Researcher: The target is a winged helix-turn-helix transcriptional regulator from Thermoplasmata, possibly just one domain of it: MDLIERHINMLKFTKDNQPIGITRLSEALSIPKHKVRYSLRLLEKDGLIVATPDGAVVSDKYREFMDGLESRLDGLISRIEDVKTGIPHT

The starting nanobody, numbered sequentially like the target, is: QVQLQESGGGLVQPGGSLRLSCAASGDISSFDYMGWYRQSPGKQRELVATISKLGNTAHVYSVKGRFTISRENAKNAWYLQMNSLKPEDTGVYYCHAGDESGGESWGQGTQVTVSS

Backbone model:
């Protein structure tokens, strides 16, 4: 859960500030540099980040990834609301 | 020491196409990233497109849908296909490559001029 949130936040911040390096990401998101480095390698392996000499940039897959994630999150919200509505009050 | 040389630049009318090539003097499979930068008169050099060792690509917004980066490891080369060219695409285009150890190489640049 924490790793998933970190990756989403890193992708969004990178999109808005790219190219961006480990130090700026660490400072902006209040994440230790070693965790930023680890997560950037995972995101690169998944094809969501591309390294450049000036720092990380999001890949061409960013929009598709975020659109798929947004739809999944909307579905989860709806399911949570259904569960909440079904909770006995008495 | 890998040397990079661009080719394929020139003068073209708006709406035209050019294909830039970057030839490397050695094996490009060792590079972690390969890319294209451009510098317009009076502006800073900017990233245009990049391709990673794994084949993932990124294009800046101003060229997305018009430019396509690709590579051919067997030929030690990568390319920038430029379609629907606009006057604002005018500039010197540089190929660039590097690795995780901090090694990097730049080409000398090729002029692209989009003008009537």
């Amino acid at each position: 859960m924490d790793l998933i949130e970190r990756h989403i936040n890193m992708l969004k911040f990178t999109k808005d500030n790219q190219p961006i390096g480990i130090t700026r990401l660490s400072e902006a998101l209040s994440i230790p540099k070693h965790k930023v480095r680890y997560s950037l390698r995972l995101l690169e392996k998944d094809g969501l980040i591309v390294a450049t000499p000036d720092g990380a940039v999001v890949s061409d897959k960013y929009r598709e990834f975020m659109d798929g994630l947004e739809s999944r999150l909307d579905g989860l919200i709806s399911r949570i609301e259904d569960v909440k509505t079904g909770i006995p009050h008495t | 020491q890998v040397q990079l040389q661009e080719s394929g630049g020139g003068l073209v009318q708006p709406g035209g196409s050019l294909r830039l090539s970057c030839a490397a003097s050695g094996d490009i499979s060792s590079f972690d990233y390969m890319g294209w930068y451009r510098q317009s008169p009076g502006k800073q050099r900017e990233l245009v497109a990049t391709i990673s060792k794994l084949g993932n690509t990124a294009h800046v917004y101003s060229v997305k849908g018009r430019f396509t980066i690709s590579r051919e490891n067997a030929k030690n080369a990568w390319y920038l296909q430029m379609n629907s060219l606009k006057p604002e695409d005018t500039g010197v285009y540089y190929c660039h490559a590097g690795d995780e150890s901090g090694g990097e190489s730049w080409g000398q640049g090729t002029q692209v001029t989009v003008s009537s």

Modeller: All structures and binding outcomes here come from computation, and none has been measured.

Researcher: What does T50V do in the binder's CDR2?

Modeller: Predicted affinity stays about level, so the parent is kept. The threonine rests against the target's V50. Valine, similar in shape but without the hydroxyl, keeps that contact and adds target T52, to no clear benefit.

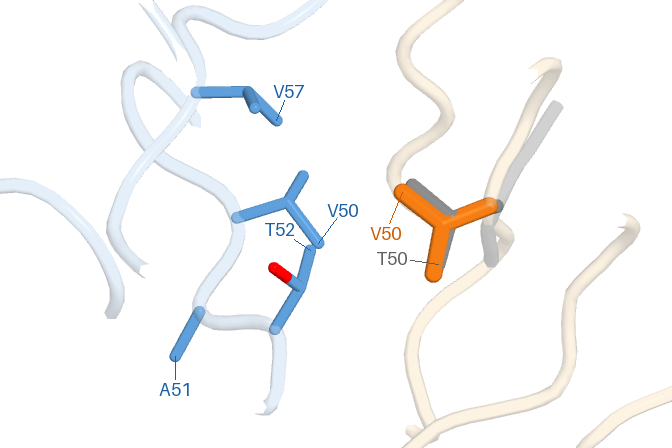
T50V beside target V50, A51, T52 and V57, with the old side chain gray, the new one orange and target residues blue. The close-ups each come from a single predicted structure, whose polar contacts are dashed; the text counts only contacts that most of the models share.

Researcher: And T57D, further along CDR2?

Modeller: Predicted affinity falls. The binder's T57 makes a backbone-to-backbone hydrogen bond and a further hydrogen bond with target D60. With aspartate there is no reliable pose to inspect, though repulsion between two neighbouring carboxylates is a plausible cause.

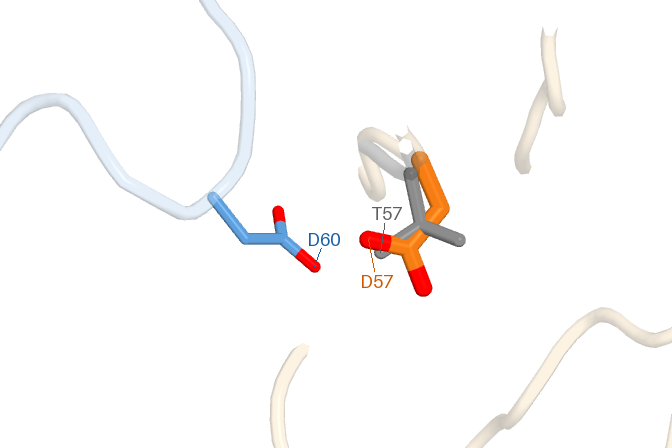
T57D with target D60.

Researcher: What about S52D, in the same loop?

Modeller: There is little change in predicted affinity. Serine only grazes target V50, so there is little to lose. Aspartate brings a negative charge near target E44, which is unfavorable in principle but carries no evident cost here.

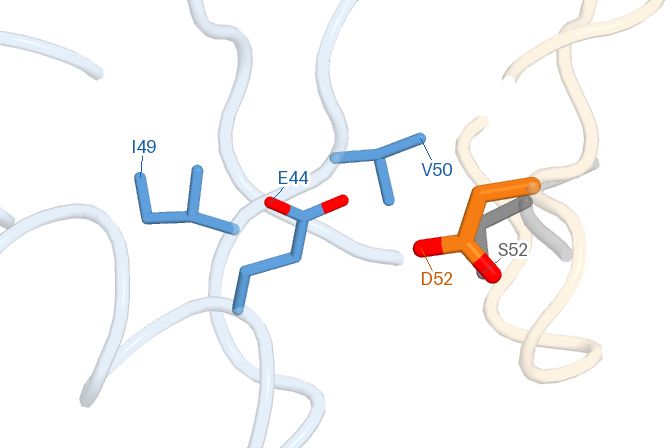
S52D with target E44, I49 and V50.

Researcher: Does G103N in CDR3 make a difference?

Modeller: Predicted affinity holds steady. Neither glycine nor asparagine makes lasting contact with the target, which probably explains the indifference.

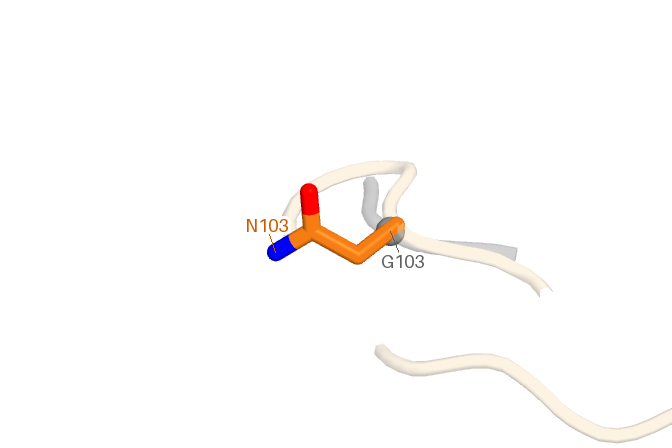
G103N, with no target residue near enough to draw.

Researcher: How does T57V fare?

Modeller: It leaves predicted affinity about where it was. Valine keeps the backbone pairing with target D60 but gives up the other hydrogen bond, while binder A58 gains contact with target S59. The threonine hydroxyl appears dispensable.

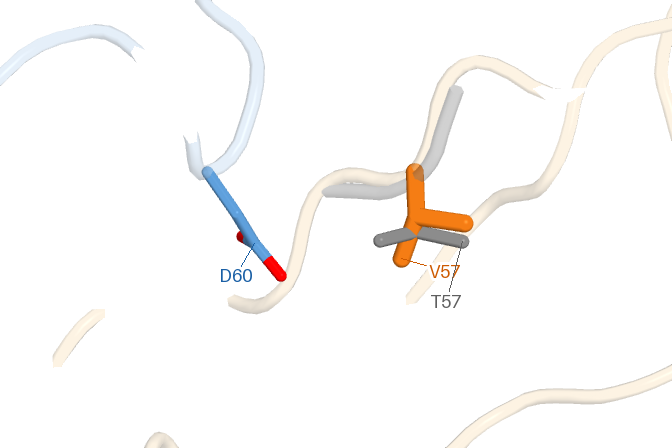
T57V with target D60.

Researcher: What happens with D32Y in CDR1?

Modeller: Predicted affinity rises, and this candidate becomes the parent. Aspartate has no consistent contact with the target, whereas tyrosine lies against A51, T52 and P53, where a target strand runs into a loop. A broad ring likely suits these small side chains because it can cover their nonpolar surfaces together.

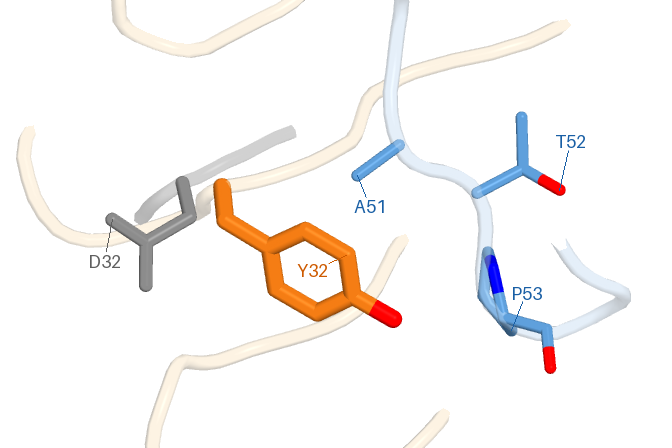
D32Y with target A51, T52 and P53.

Researcher: On that parent, what does T57R do?

Modeller: Predicted affinity is essentially unchanged. Arginine might be expected to form a salt bridge with target D60, but only the backbone hydrogen bond remains. With threonine, valine and arginine all tolerated, this position seems to work through its main chain, provided the side chain is not acidic.

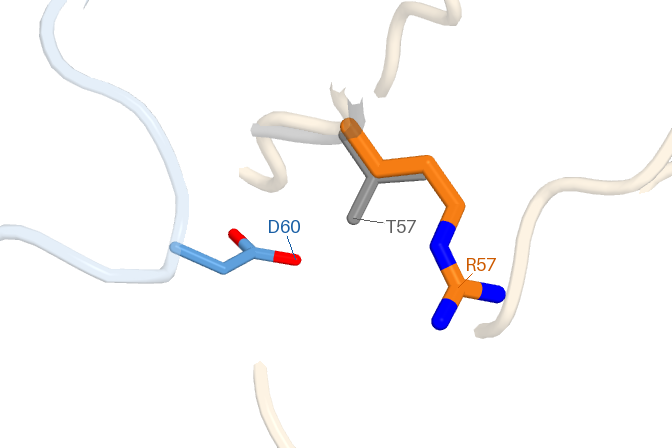
T57R with target D60.

Researcher: And Y32S?

Modeller: Predicted affinity falls. In place of tyrosine's packing on target A51, T52 and P53, serine just brushes A51. This suggests that the earlier gain comes from the ring, rather than simply from removing aspartate's charge.

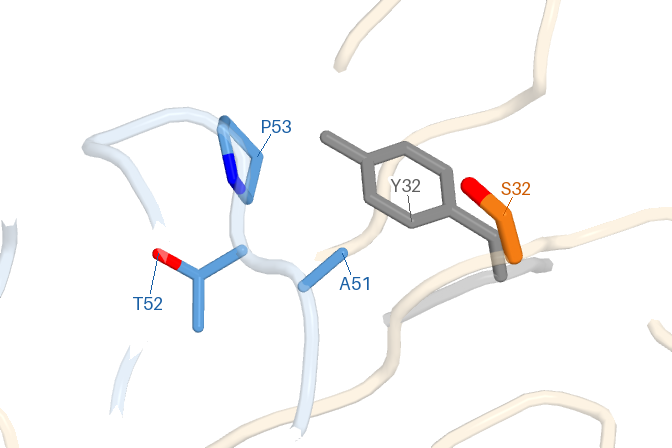
Y32S with target A51, T52 and P53.

Researcher: What about T50V again, now with Y32 present?

Modeller: This time predicted affinity rises, making D32Y+T50V the parent. In this background the threonine only skims target V50, T52 and V57, while valine settles against target V50. A methyl in place of a hydroxyl plausibly suits that largely nonpolar patch. The same edit is neutral in the starting design, so its value seems to depend on context, perhaps on how Y32 seats the binder.

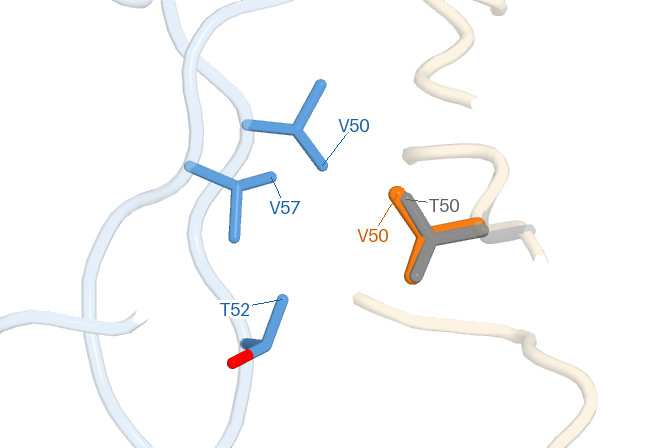
T50V with target V50, T52 and V57.

Researcher: How does V50Y compare at that binder position?

Modeller: Predicted affinity falls sharply. The parent's valine packs against the target's V50, but the tyrosine candidate yields no dependable pose, so its contacts cannot be read. A likely explanation is that the space fits a small branched side chain and cannot take a ring.

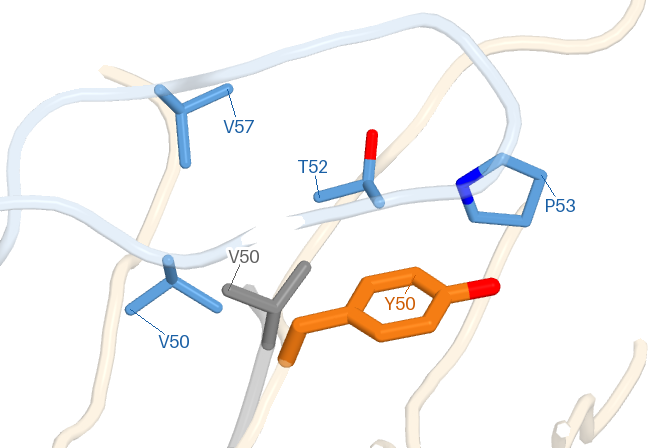
Binder V50Y with target V50, T52, P53 and V57.

Researcher: Moving to CDR3, what does E104Y do?

Modeller: Predicted affinity hardly moves. Glutamate lies against target P53, and tyrosine makes no persistent contact at all. That contact apparently contributes little, and an aromatic ring near a proline does not necessarily pack on it.

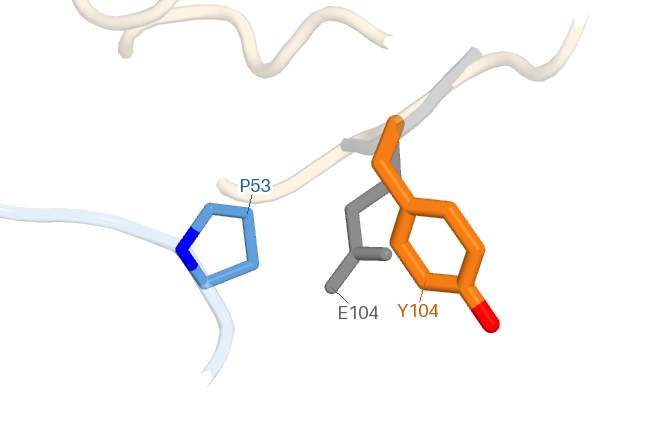
E104Y with target P53.

Researcher: And E104D?

Modeller: Again predicted affinity is about the same. The shorter acid still reaches target P53. Neither length nor charge seems to matter much here, and the parent keeps E104.

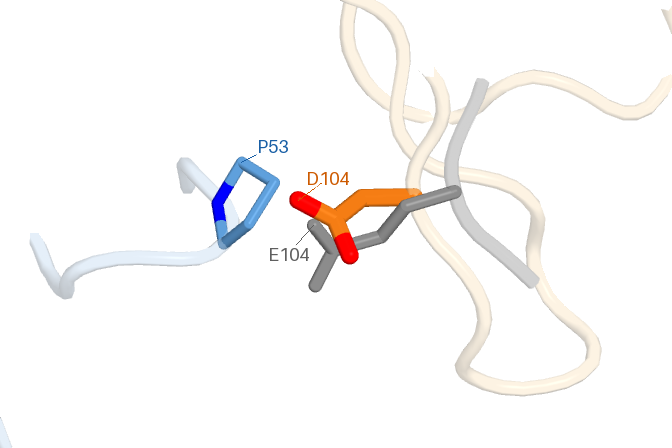
E104D with target P53.

Researcher: What comes of Y32W?

Modeller: Tryptophan roughly matches tyrosine in predicted affinity. It covers the same target residues, A51, T52 and P53. Either aromatic seems to serve, with no reward for extra size, so Y32 stays.

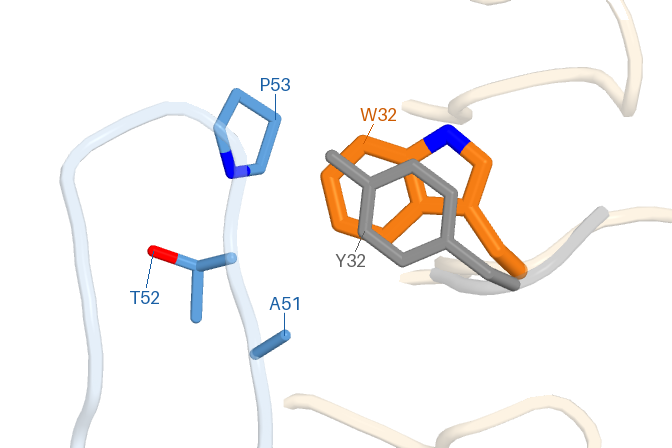
Y32W with target A51, T52 and P53.

Researcher: What about H96F in CDR3?

Modeller: Predicted affinity rises, and the edit joins the parent. Both rings pack on target P53, but phenylalanine is less polar and probably a better partner for proline's hydrocarbon ring. Other binder residues gain contacts too: Y32 hydrogen bonds to target E44, Y33 packs on A51, and framework Y37 meets P53. Some of the benefit may therefore come from a closer fit across this face.

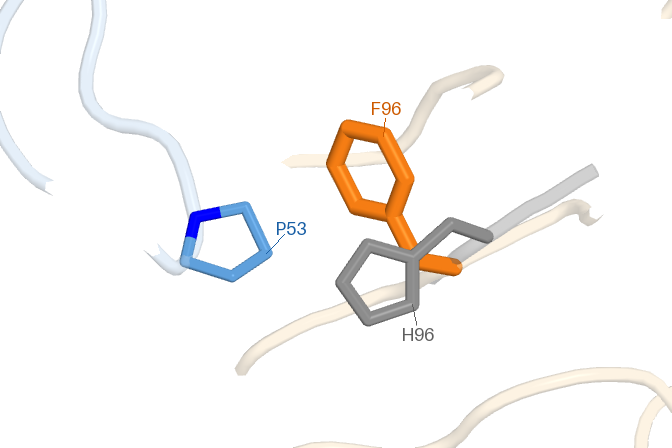
H96F with target P53.

Researcher: Back in CDR2, how does N56L do?

Modeller: Predicted affinity falls. Asparagine sits against target G47 and hydrogen bonds to K61. Leucine touches both, plus target V50, but its side chain cannot form that bond. The added packing seems a poor trade for a polar partner to the lysine.

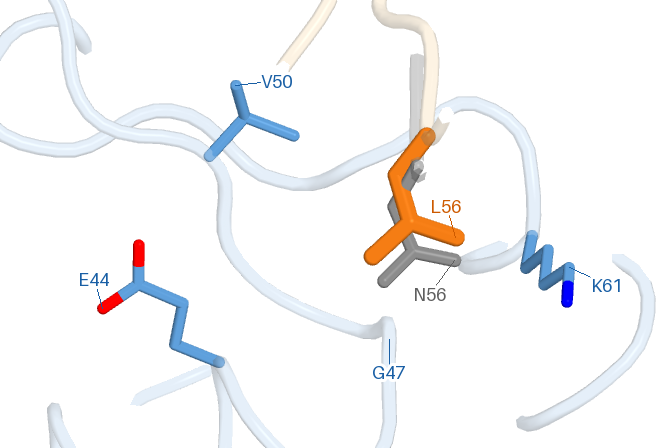
N56L with target E44, G47, V50 and K61.

Researcher: And A58R?

Modeller: With arginine, predicted affinity falls. Alanine tucks against target S59. Arginine spreads over target V57, V58 and S59, but brings its positive charge close to target K15, and binder L47 and V50 both lose their packing on target T52. Repulsion, bulk or both could be responsible.

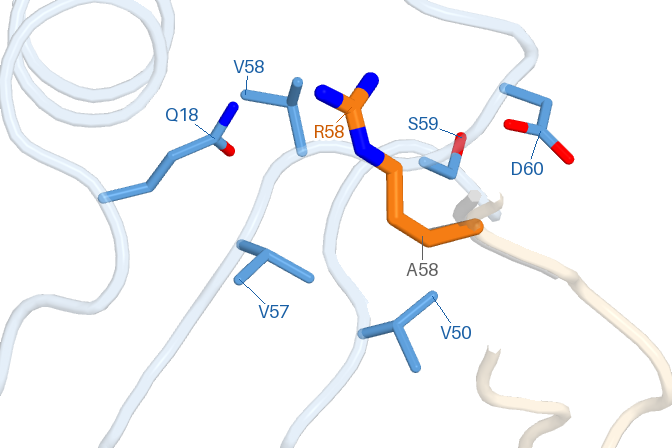
A58R with target Q18, V50, V57, V58, S59 and D60.

Researcher: Which design comes out best overall?

Modeller: The one carrying D32Y+T50V+H96F. Its predicted affinity is far above that of the start, and its interface is modelled with confidence. Its sequence is: QVQLQESGGGLVQPGGSLRLSCAASGDISSFYYMGWYRQSPGKQRELVAVISKLGNTAHVYSVKGRFTISRENAKNAWYLQMNSLKPEDTGVYYCFAGDESGGESWGQGTQVTVSS

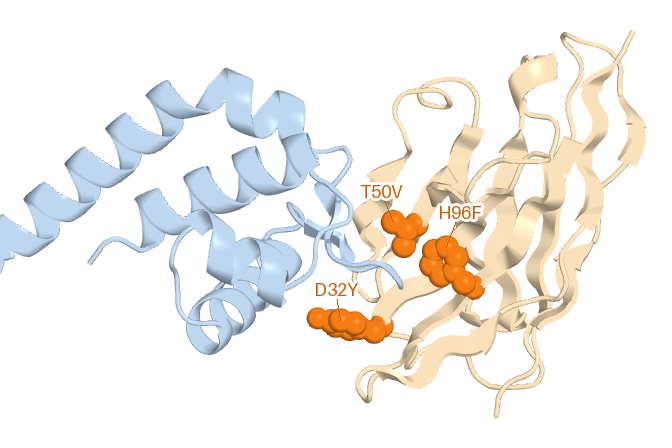
The final complex, with the target pale blue, the binder pale orange and side chains that differ from the start as orange spheres.

Researcher: What does this target want from a binder?

Modeller: The predictions favor aromatic and nonpolar cover over the target's stretch from V50 to P53. Binder position 32 does well with tyrosine or tryptophan, and position 96 with phenylalanine. Position 50 favors a compact valine against target V50 and T52, at least once Y32 is present. Binder Y33 and the framework residues Y37, L47 and W106 complete this surface, with Y37 also hydrogen bonding to target D54, though none of these is tested by an edit.

Beside that patch, the predictions favor polar contacts from CDR2: N56 bonds to target K61, and the backbones of T57 and H59 bond to target D60. Position 57 accepts varied side chains, while position 58 does better with alanine than arginine. Positions 52, 103 and 104 are indifferent to the edits tried.

The choices predicted to weaken binding are a small or acidic residue at binder position 32, a bulky ring at 50, a nonpolar replacement for N56, an acid at 57 beside target D60, and a long, positive side chain at 58 near target K15.